Researcher: The target is ferredoxin from Enterobacterales: MNAEFNDCIALCYRCATACDHCAAACLLDADASEMSVCISLNQQCAALCRVTAQLLAAQSELSEQLCTITSMACQLADWECQKHQHPHCQTCAEICLQCADSCMTVGMAE

The starting binder is an antibody Fv: VH: QVQLVQSGAEVKKPGSSVKVSCKASGGSLFQLEIHWVRQAPGQGLEWIGRILAVFGLTNYNQKFKGRATITADKSTSTAYMELSSLRSEDTAVYYCARPGADTYGSFKYWGQGTLVTVSS VL: QIQLTQSPSSLSASVGDRVTITCSASSSVNDLYWYQQKPGKAPKAWIYYTDKLESGVPSRFSGSGSGTDYTLTISSLQPEDFATYYCQQNYEGLYTFGGGTKVEIK

The predicted pose of the binder on its target:
């Protein structure tokens, strides 16, 4: 497995962790009712990242197509998290950006 | 290597519109968001707005809201920035820029710039 | 939206001098970014995440700060460091630049 795939696997797990943490932290914030979109997108992104990491590790023929979808989920989570002042949202946005780029690079490989 | 190539210089009259293009190569427009930044002669940098091309989502500097429109064409990997109701103070070099994934929040890749001159 | 005030707006220094540029935010930001721009050229990303150097940036450059107050320091000014330096922030998905600091060599 090449370094690009290994890096993507690692980013996917880090991104899933950050997104799950962010979603949980949003529920505890004073403005939790205003965070519903952020929570939903983070939960979706985390789920896709976990599956993507598993399929990449297994060298599945589905990995590249799933990486494209997961990149889109990460981009949307990053966009939404950037809107919020909470430190956990900003941290999540940073890792989602990295994960989105890595996944799209793998997903567009020939 | 990501490259951003912009359309050529334009001369416009006050009250008209301009549409500047930015074509991404060496990567996909789907990969990361595209930003637009301008710089008037002898002045500093001013952020106009950004687009998440994969979904067509935009947000803008409030100063330009209502006048600036950022779009993308996924099939040609090209982003556009249109500025309407032009005034002489809109004379500037307009840049498109893209973040580096490993340098979140910074503009690592810049287009060559497009000079837009607004004069009567 | 957050305003960034750079100081000084311009400075003149000799080769070998230590140069410090400040960037003050109207409210707290998470991180600050710096750009170098030479006349007639697009800006170049220079420092990211407050204190990390972009690839190819000489080690005489450093960044520091937190909250509202940030600095860029050149430990020993070189002739190629003649440029305008801009700070930038992206808190809340809204991007702003400082007004720039022009560094001139005596």

Where do they meet?

Modeller: On a mostly helical surface. VH covers the target's Met72, Leu76, Trp79, Leu97 and Met104, near its acidic Asp78, Glu94 and Asp101. Both chains reach target Gln82, and VL meets Gln85 in a target loop. All structures and outcomes here are computed, not measured in an assay. Numbering is sequential along each chain, without an antibody scheme.

Researcher: VH Phe30, in CDR-H1, rests on target Met104, and its backbone hydrogen-bonds to Gln75. Where does F30R stand relative to the parent, our best design so far?

Modeller: Level in predicted binding, so the parent stays. Arginine keeps those contacts, and VH Tyr104 gains hydrogen bonds to target Asp78 and Gln82. Arginine's long stem can probably stand in for the ring.

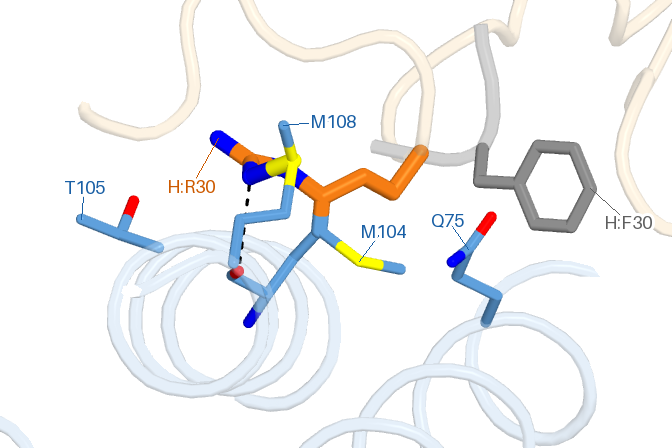
VH F30R, with the old side chain gray, the new one orange, and target Gln75, Met104, Thr105 and Met108 blue. Throughout, dashed lines are the polar contacts of just the one model drawn; the discussion ignores those that don't recur across predictions.

Researcher: VH Leu52, in CDR-H2, touches target Gln75 and Trp79, while VH Tyr104, in CDR-H3, lies across target Gln82, Ala93, Glu94 and Leu97. L52Y+Y104R: good idea or bad?

Modeller: Bad idea; predicted binding drops sharply. No reliable bound arrangement emerges. Tyrosine may crowd target Trp79, or arginine may lose the ring's broad packing, but this step cannot separate them.

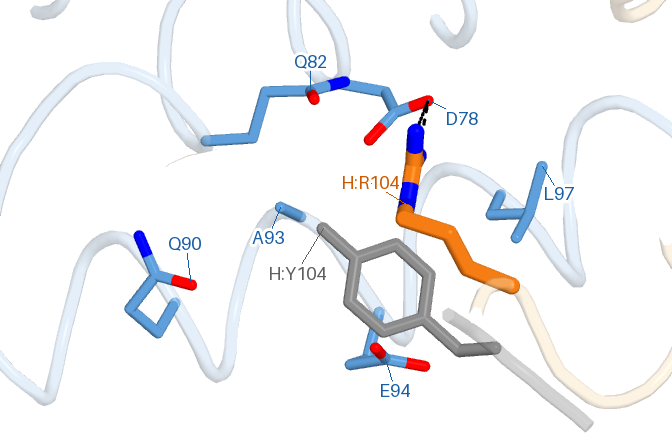
VH Y104R with target Asp78, Gln82, Glu94 and Leu97.

Researcher: VH Leu57, in CDR-H2, also leans on target Trp79. Does L57D leave binding intact?

Modeller: No, it severely impairs predicted binding, and the Fv's placement becomes uncertain. A short, charged side chain is probably a poor substitute for leucine against an indole ring.

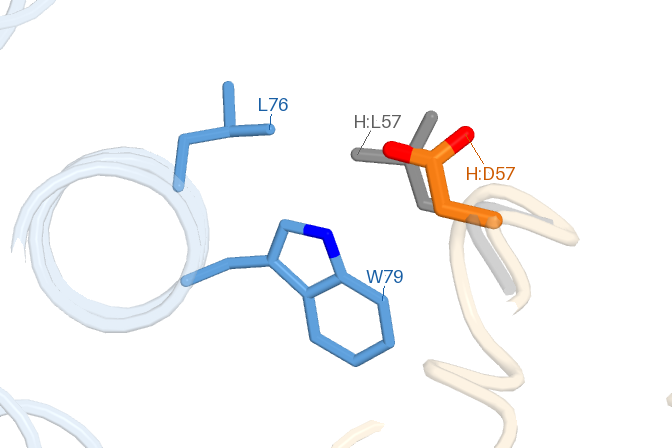
VH L57D beside target Leu76 and Trp79.

Researcher: VH Gln31, in CDR-H1, hydrogen-bonds to target Asp101 and Thr105 and touches Met104. How does Q31S compare with the parent?

Modeller: About level in the predictions, and it is not kept. Serine retains the Asp101 bond and Met104 contact, while VH Asn59 comes against target Trp79. The bond to Thr105 seems dispensable.

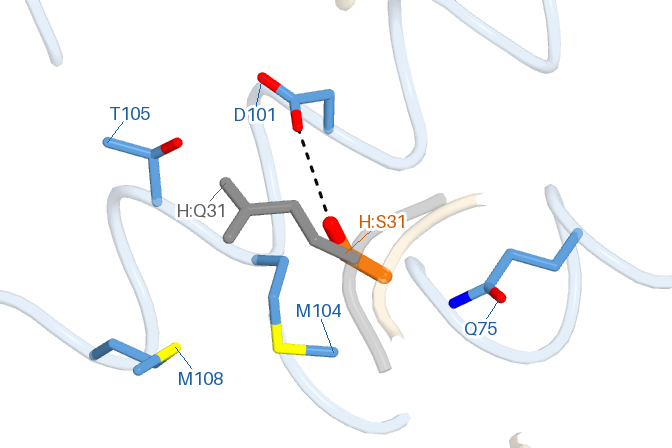
VH Q31S with target Asp101, Met104 and Thr105.

Researcher: VH Glu33, in CDR-H1, hydrogen-bonds to target Gln82 but sits near the similarly charged Asp78. VL Asn30, in CDR-L1, grazes target Gln90. Is VH E33Y + VL N30S a good idea?

Modeller: A bad one; computed binding falls. The tyrosine hydrogen-bonds to target Asp78 and rests on Trp79, and the serine skims Glu94. That looks favorable, so the contacts do not readily explain the loss. Giving up the Gln82 bond may matter, though either replacement could be responsible.

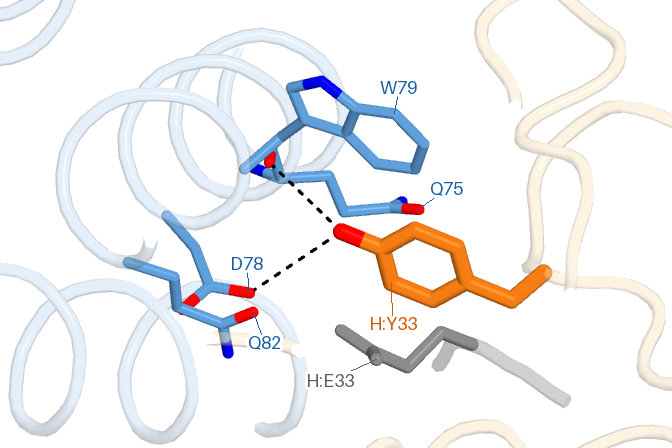
VH E33Y among target Gln75, Asp78, Trp79 and Gln82.

Researcher: VH Ala101, in CDR-H3, sits against target Asp101. VL Gly93, in CDR-L3, makes a backbone-to-backbone hydrogen bond with target Gln82. Does binding survive VH A101R + VL G93R intact?

Modeller: No, it is predicted to weaken, and the new contacts cannot be assigned with confidence. Both small residues lie close to the target, so either arginine may lack room.

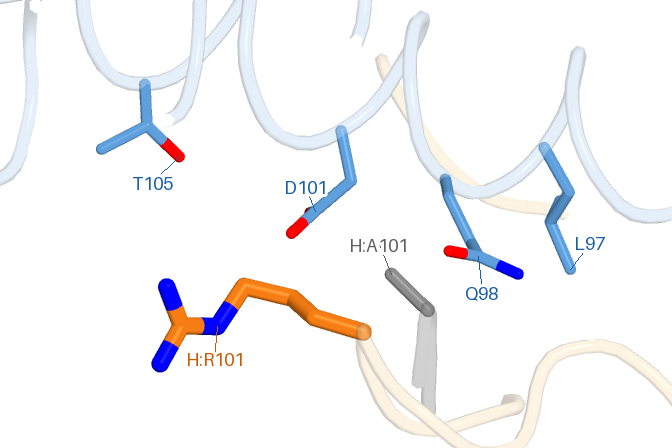
VH A101R overlaid on the parent's pose, with target Leu97, Gln98, Asp101 and Thr105.

Researcher: VH Leu32, in CDR-H1, lies against target Leu97. Where does L32N stand?

Modeller: Even with the parent in predicted binding, so nothing changes. Asparagine only brushes target Gln75 and Leu97, while VH Asn59 meets target Trp79. The leucine contact may contribute little, or the gain elsewhere may offset its loss.

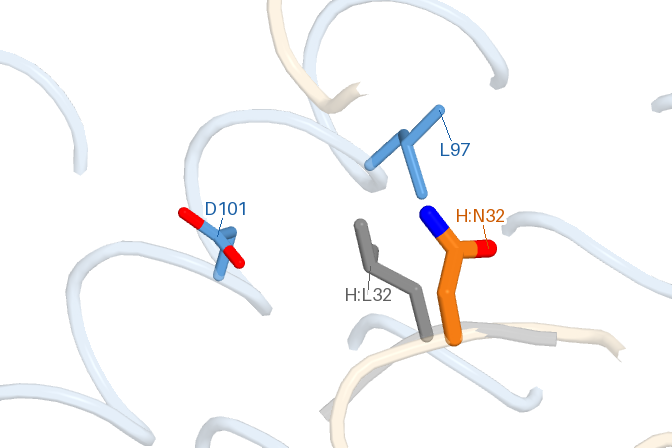
VH L32N beside target Leu97 and Asp101.

Researcher: Back to VH Ala101, against target Asp101. A101F alone: good idea or bad?

Modeller: Bad idea; modelled binding falls steeply, with no dependable structure for the complex. This replacement isolates the position and suggests a space too tight for bulk, which also fits the arginine pair.

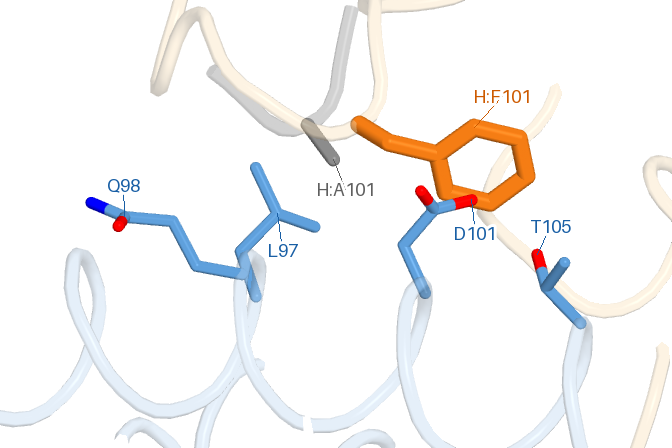
VH A101F overlaid on the parent's pose, with target Leu97, Gln98 and Asp101.

Researcher: VH Arg50, in CDR-H2, lies along target Trp79 and hydrogen-bonds to Gln82. Does R50L preserve binding?

Modeller: No, predicted binding is far weaker, and how the variant would sit is unclear. Leucine can supply neither the hydrogen bond nor a positive charge beside the aromatic ring, so hydrophobicity alone is apparently insufficient.

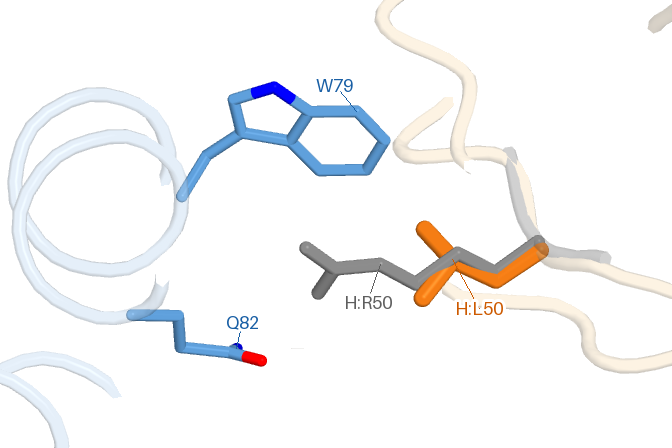
VH R50L overlaid on the parent's pose, with target Trp79 and Gln82.

Researcher: VH Ile51, in CDR-H2, hardly reaches target Trp79, and VL Tyr91, in CDR-L3, rests on target Gln85. Where does VH I51W + VL Y91H place?

Modeller: Far behind the parent in the predictions, without a trustworthy bound geometry. Tryptophan might distort CDR-H2, or histidine might cover Gln85 less well. Their effects cannot be told apart.

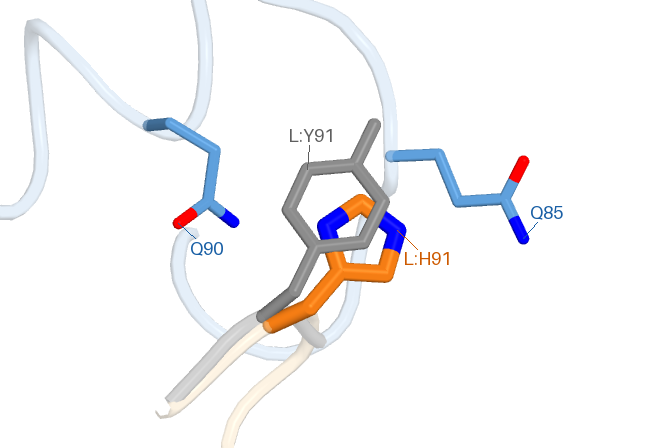
VL Y91H overlaid on the parent's pose, with target Gln85 and Gln90.

Researcher: VL Asp31, in CDR-L1, puts its negative charge near target Glu94. Is D31Y a good idea or a bad one?

Modeller: Neither, really. Predicted binding holds steady, and the starting design remains the parent. Tyrosine just grazes Glu94. Hydrogen bonds appear from VH Ser28 to target Thr105 and from the VH Gln31 backbone to target Gln75. The repulsion it removes is probably minor.

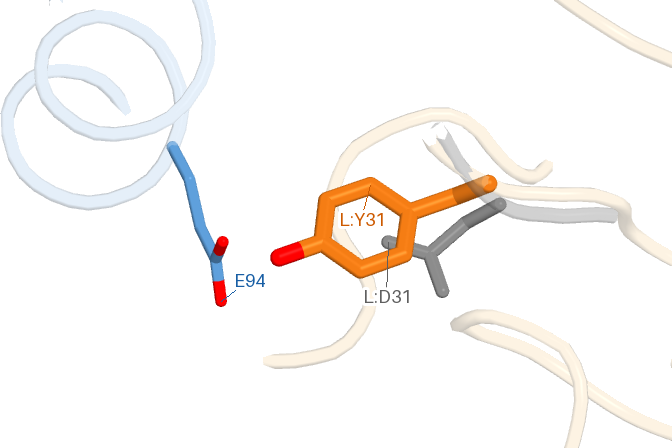
VL D31Y beside target Glu94.

Researcher: VL Asn90, in CDR-L3, has no consistent contact with the target. Does N90L leave binding intact?

Modeller: Yes, and it greatly improves predicted binding, making this variant the parent. Leucine only brushes target Gln82, while VL Asn30 gains a hydrogen bond to target Gln85. Direct contact hardly explains so large a gain. Leucine may instead settle CDR-L3, whose neighboring residues engage Gln82 and Gln85.

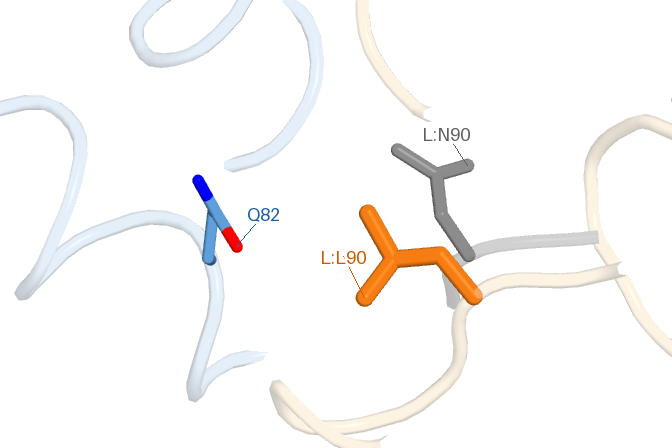
VL N90L beside target Gln82.

Researcher: In this parent, VH Gln31 hydrogen-bonds to target Asp101 and Thr105 and lies against Asp101 and Met104. Where does Q31N stand?

Modeller: Level in computed binding, and it is not carried forward. The shorter amide keeps the Asp101 bond and Met104 contact. VH Tyr104 gains hydrogen bonds to target Asp78 and Gln82, while VH Ser28 leaves target Met108 and VL Tyr49 leaves target Glu94. These shifts may cancel.

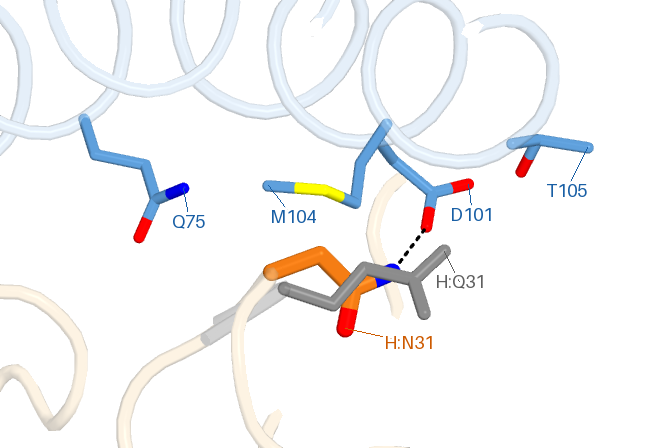
VH Q31N with target Gln75, Asp101, Met104 and Thr105.

Researcher: And VH Q31H, replacing that same hydrogen-bonding glutamine: good idea or bad?

Modeller: Neither; expected binding is about unchanged, so the parent stays. Histidine retains only the target Met104 contact. VH Tyr104 gains the same bonds, and VL Tyr49 loses its bond to target Glu94. Even the bond to target Asp101 appears optional.

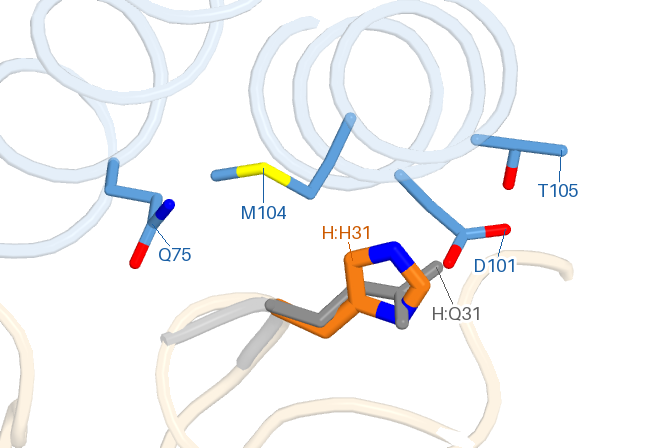
VH Q31H near target Asp101, Met104 and Thr105.

Researcher: VH Q31Y+V54M changes that glutamine along with VH Val54, which touches target Met72 from CDR-H2. Is binding left intact?

Modeller: Yes, essentially untouched in the predictions, and neither replacement is kept. Tyrosine rests on target Met104 and methionine on Met72. VH Ser28 loses its contact with target Met108, and VH Phe30 its backbone bond to target Gln75. Both replaced positions seem to have room for larger side chains.

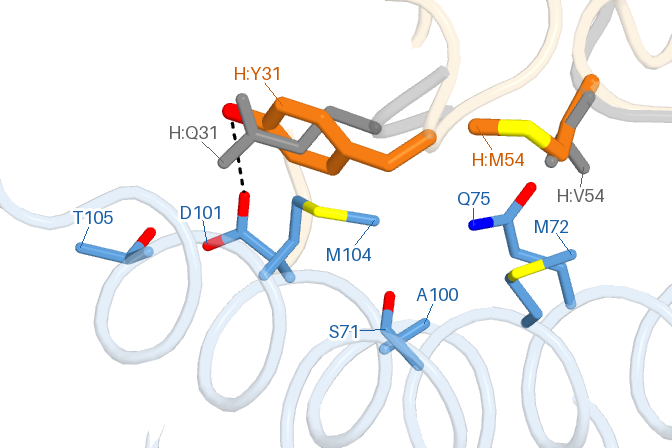
VH Q31Y+V54M with target Met72, Gln75, Asp101 and Met104.

Researcher: VH Leu32 sits against target Leu97, which VH Gly100, in CDR-H3, only skims. Where does L32F+G100D stand relative to the parent?

Modeller: Ahead in predicted binding, so it becomes the parent. Phenylalanine spans target Leu97 and Asp101, while aspartate still only skims Leu97. VH Tyr104 now presses against target Asp78 and hydrogen-bonds to it and Gln82, and VL Tyr49 loses its bond to target Glu94. The ring may cover surface that leucine and asparagine miss, or aspartate may adjust CDR-H3. Neither can be credited alone.

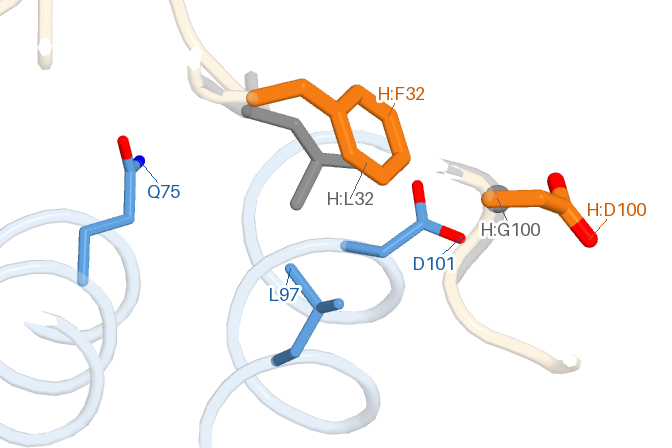
VH L32F+G100D with target Gln75, Leu97 and Asp101.

Researcher: Which design is best overall?

Modeller: The one carrying VL N90L and VH L32F+G100D, predicted to bind far better than the start, with a confidently modelled interface: VH: QVQLVQSGAEVKKPGSSVKVSCKASGGSLFQFEIHWVRQAPGQGLEWIGRILAVFGLTNYNQKFKGRATITADKSTSTAYMELSSLRSEDTAVYYCARPDADTYGSFKYWGQGTLVTVSS VL: QIQLTQSPSSLSASVGDRVTITCSASSSVNDLYWYQQKPGKAPKAWIYYTDKLESGVPSRFSGSGSGTDYTLTISSLQPEDFATYYCQQLYEGLYTFGGGTKVEIK

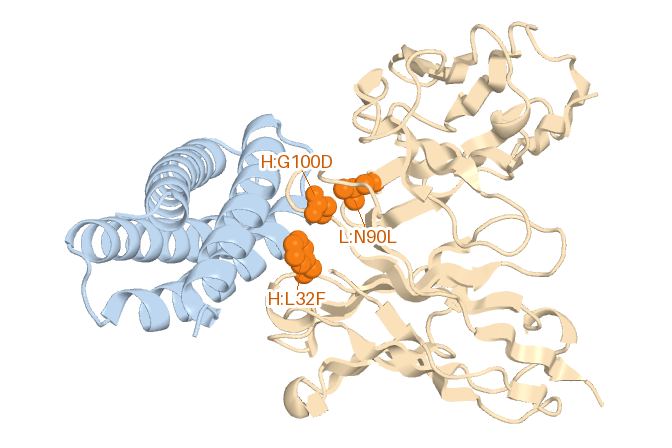
The whole final complex, with the target pale blue, the binder pale orange and the side chains that differ from the start as orange spheres.

Researcher: What does this target want from a binder?

Modeller: The predictions favor surrounding target Trp79 with nonpolar side chains while hydrogen-bonding to Gln82. The clearest cases are hydrophobic VH Leu57, against Trp79, and VH Arg50, which reaches both. VH Leu52, Glu33 and Tyr104 and VL Tyr91 and Gly93 also look worth keeping, though that evidence comes from paired replacements.

They also favor a small residue at VH 101, leucine at VL 90 despite its slight contact, and an aromatic ring at VH 32, over target Leu97 and Asp101, together with aspartate at VH 100. VH 30, 31 and 54 and VL 31 tolerate the replacements tried without a predicted gain.

They argue against an acid at VH 57, leucine at VH 50 and bulk at VH 101. Removing a like-charge pairing or adding a hydrogen bond does not, by itself, ensure better predicted binding.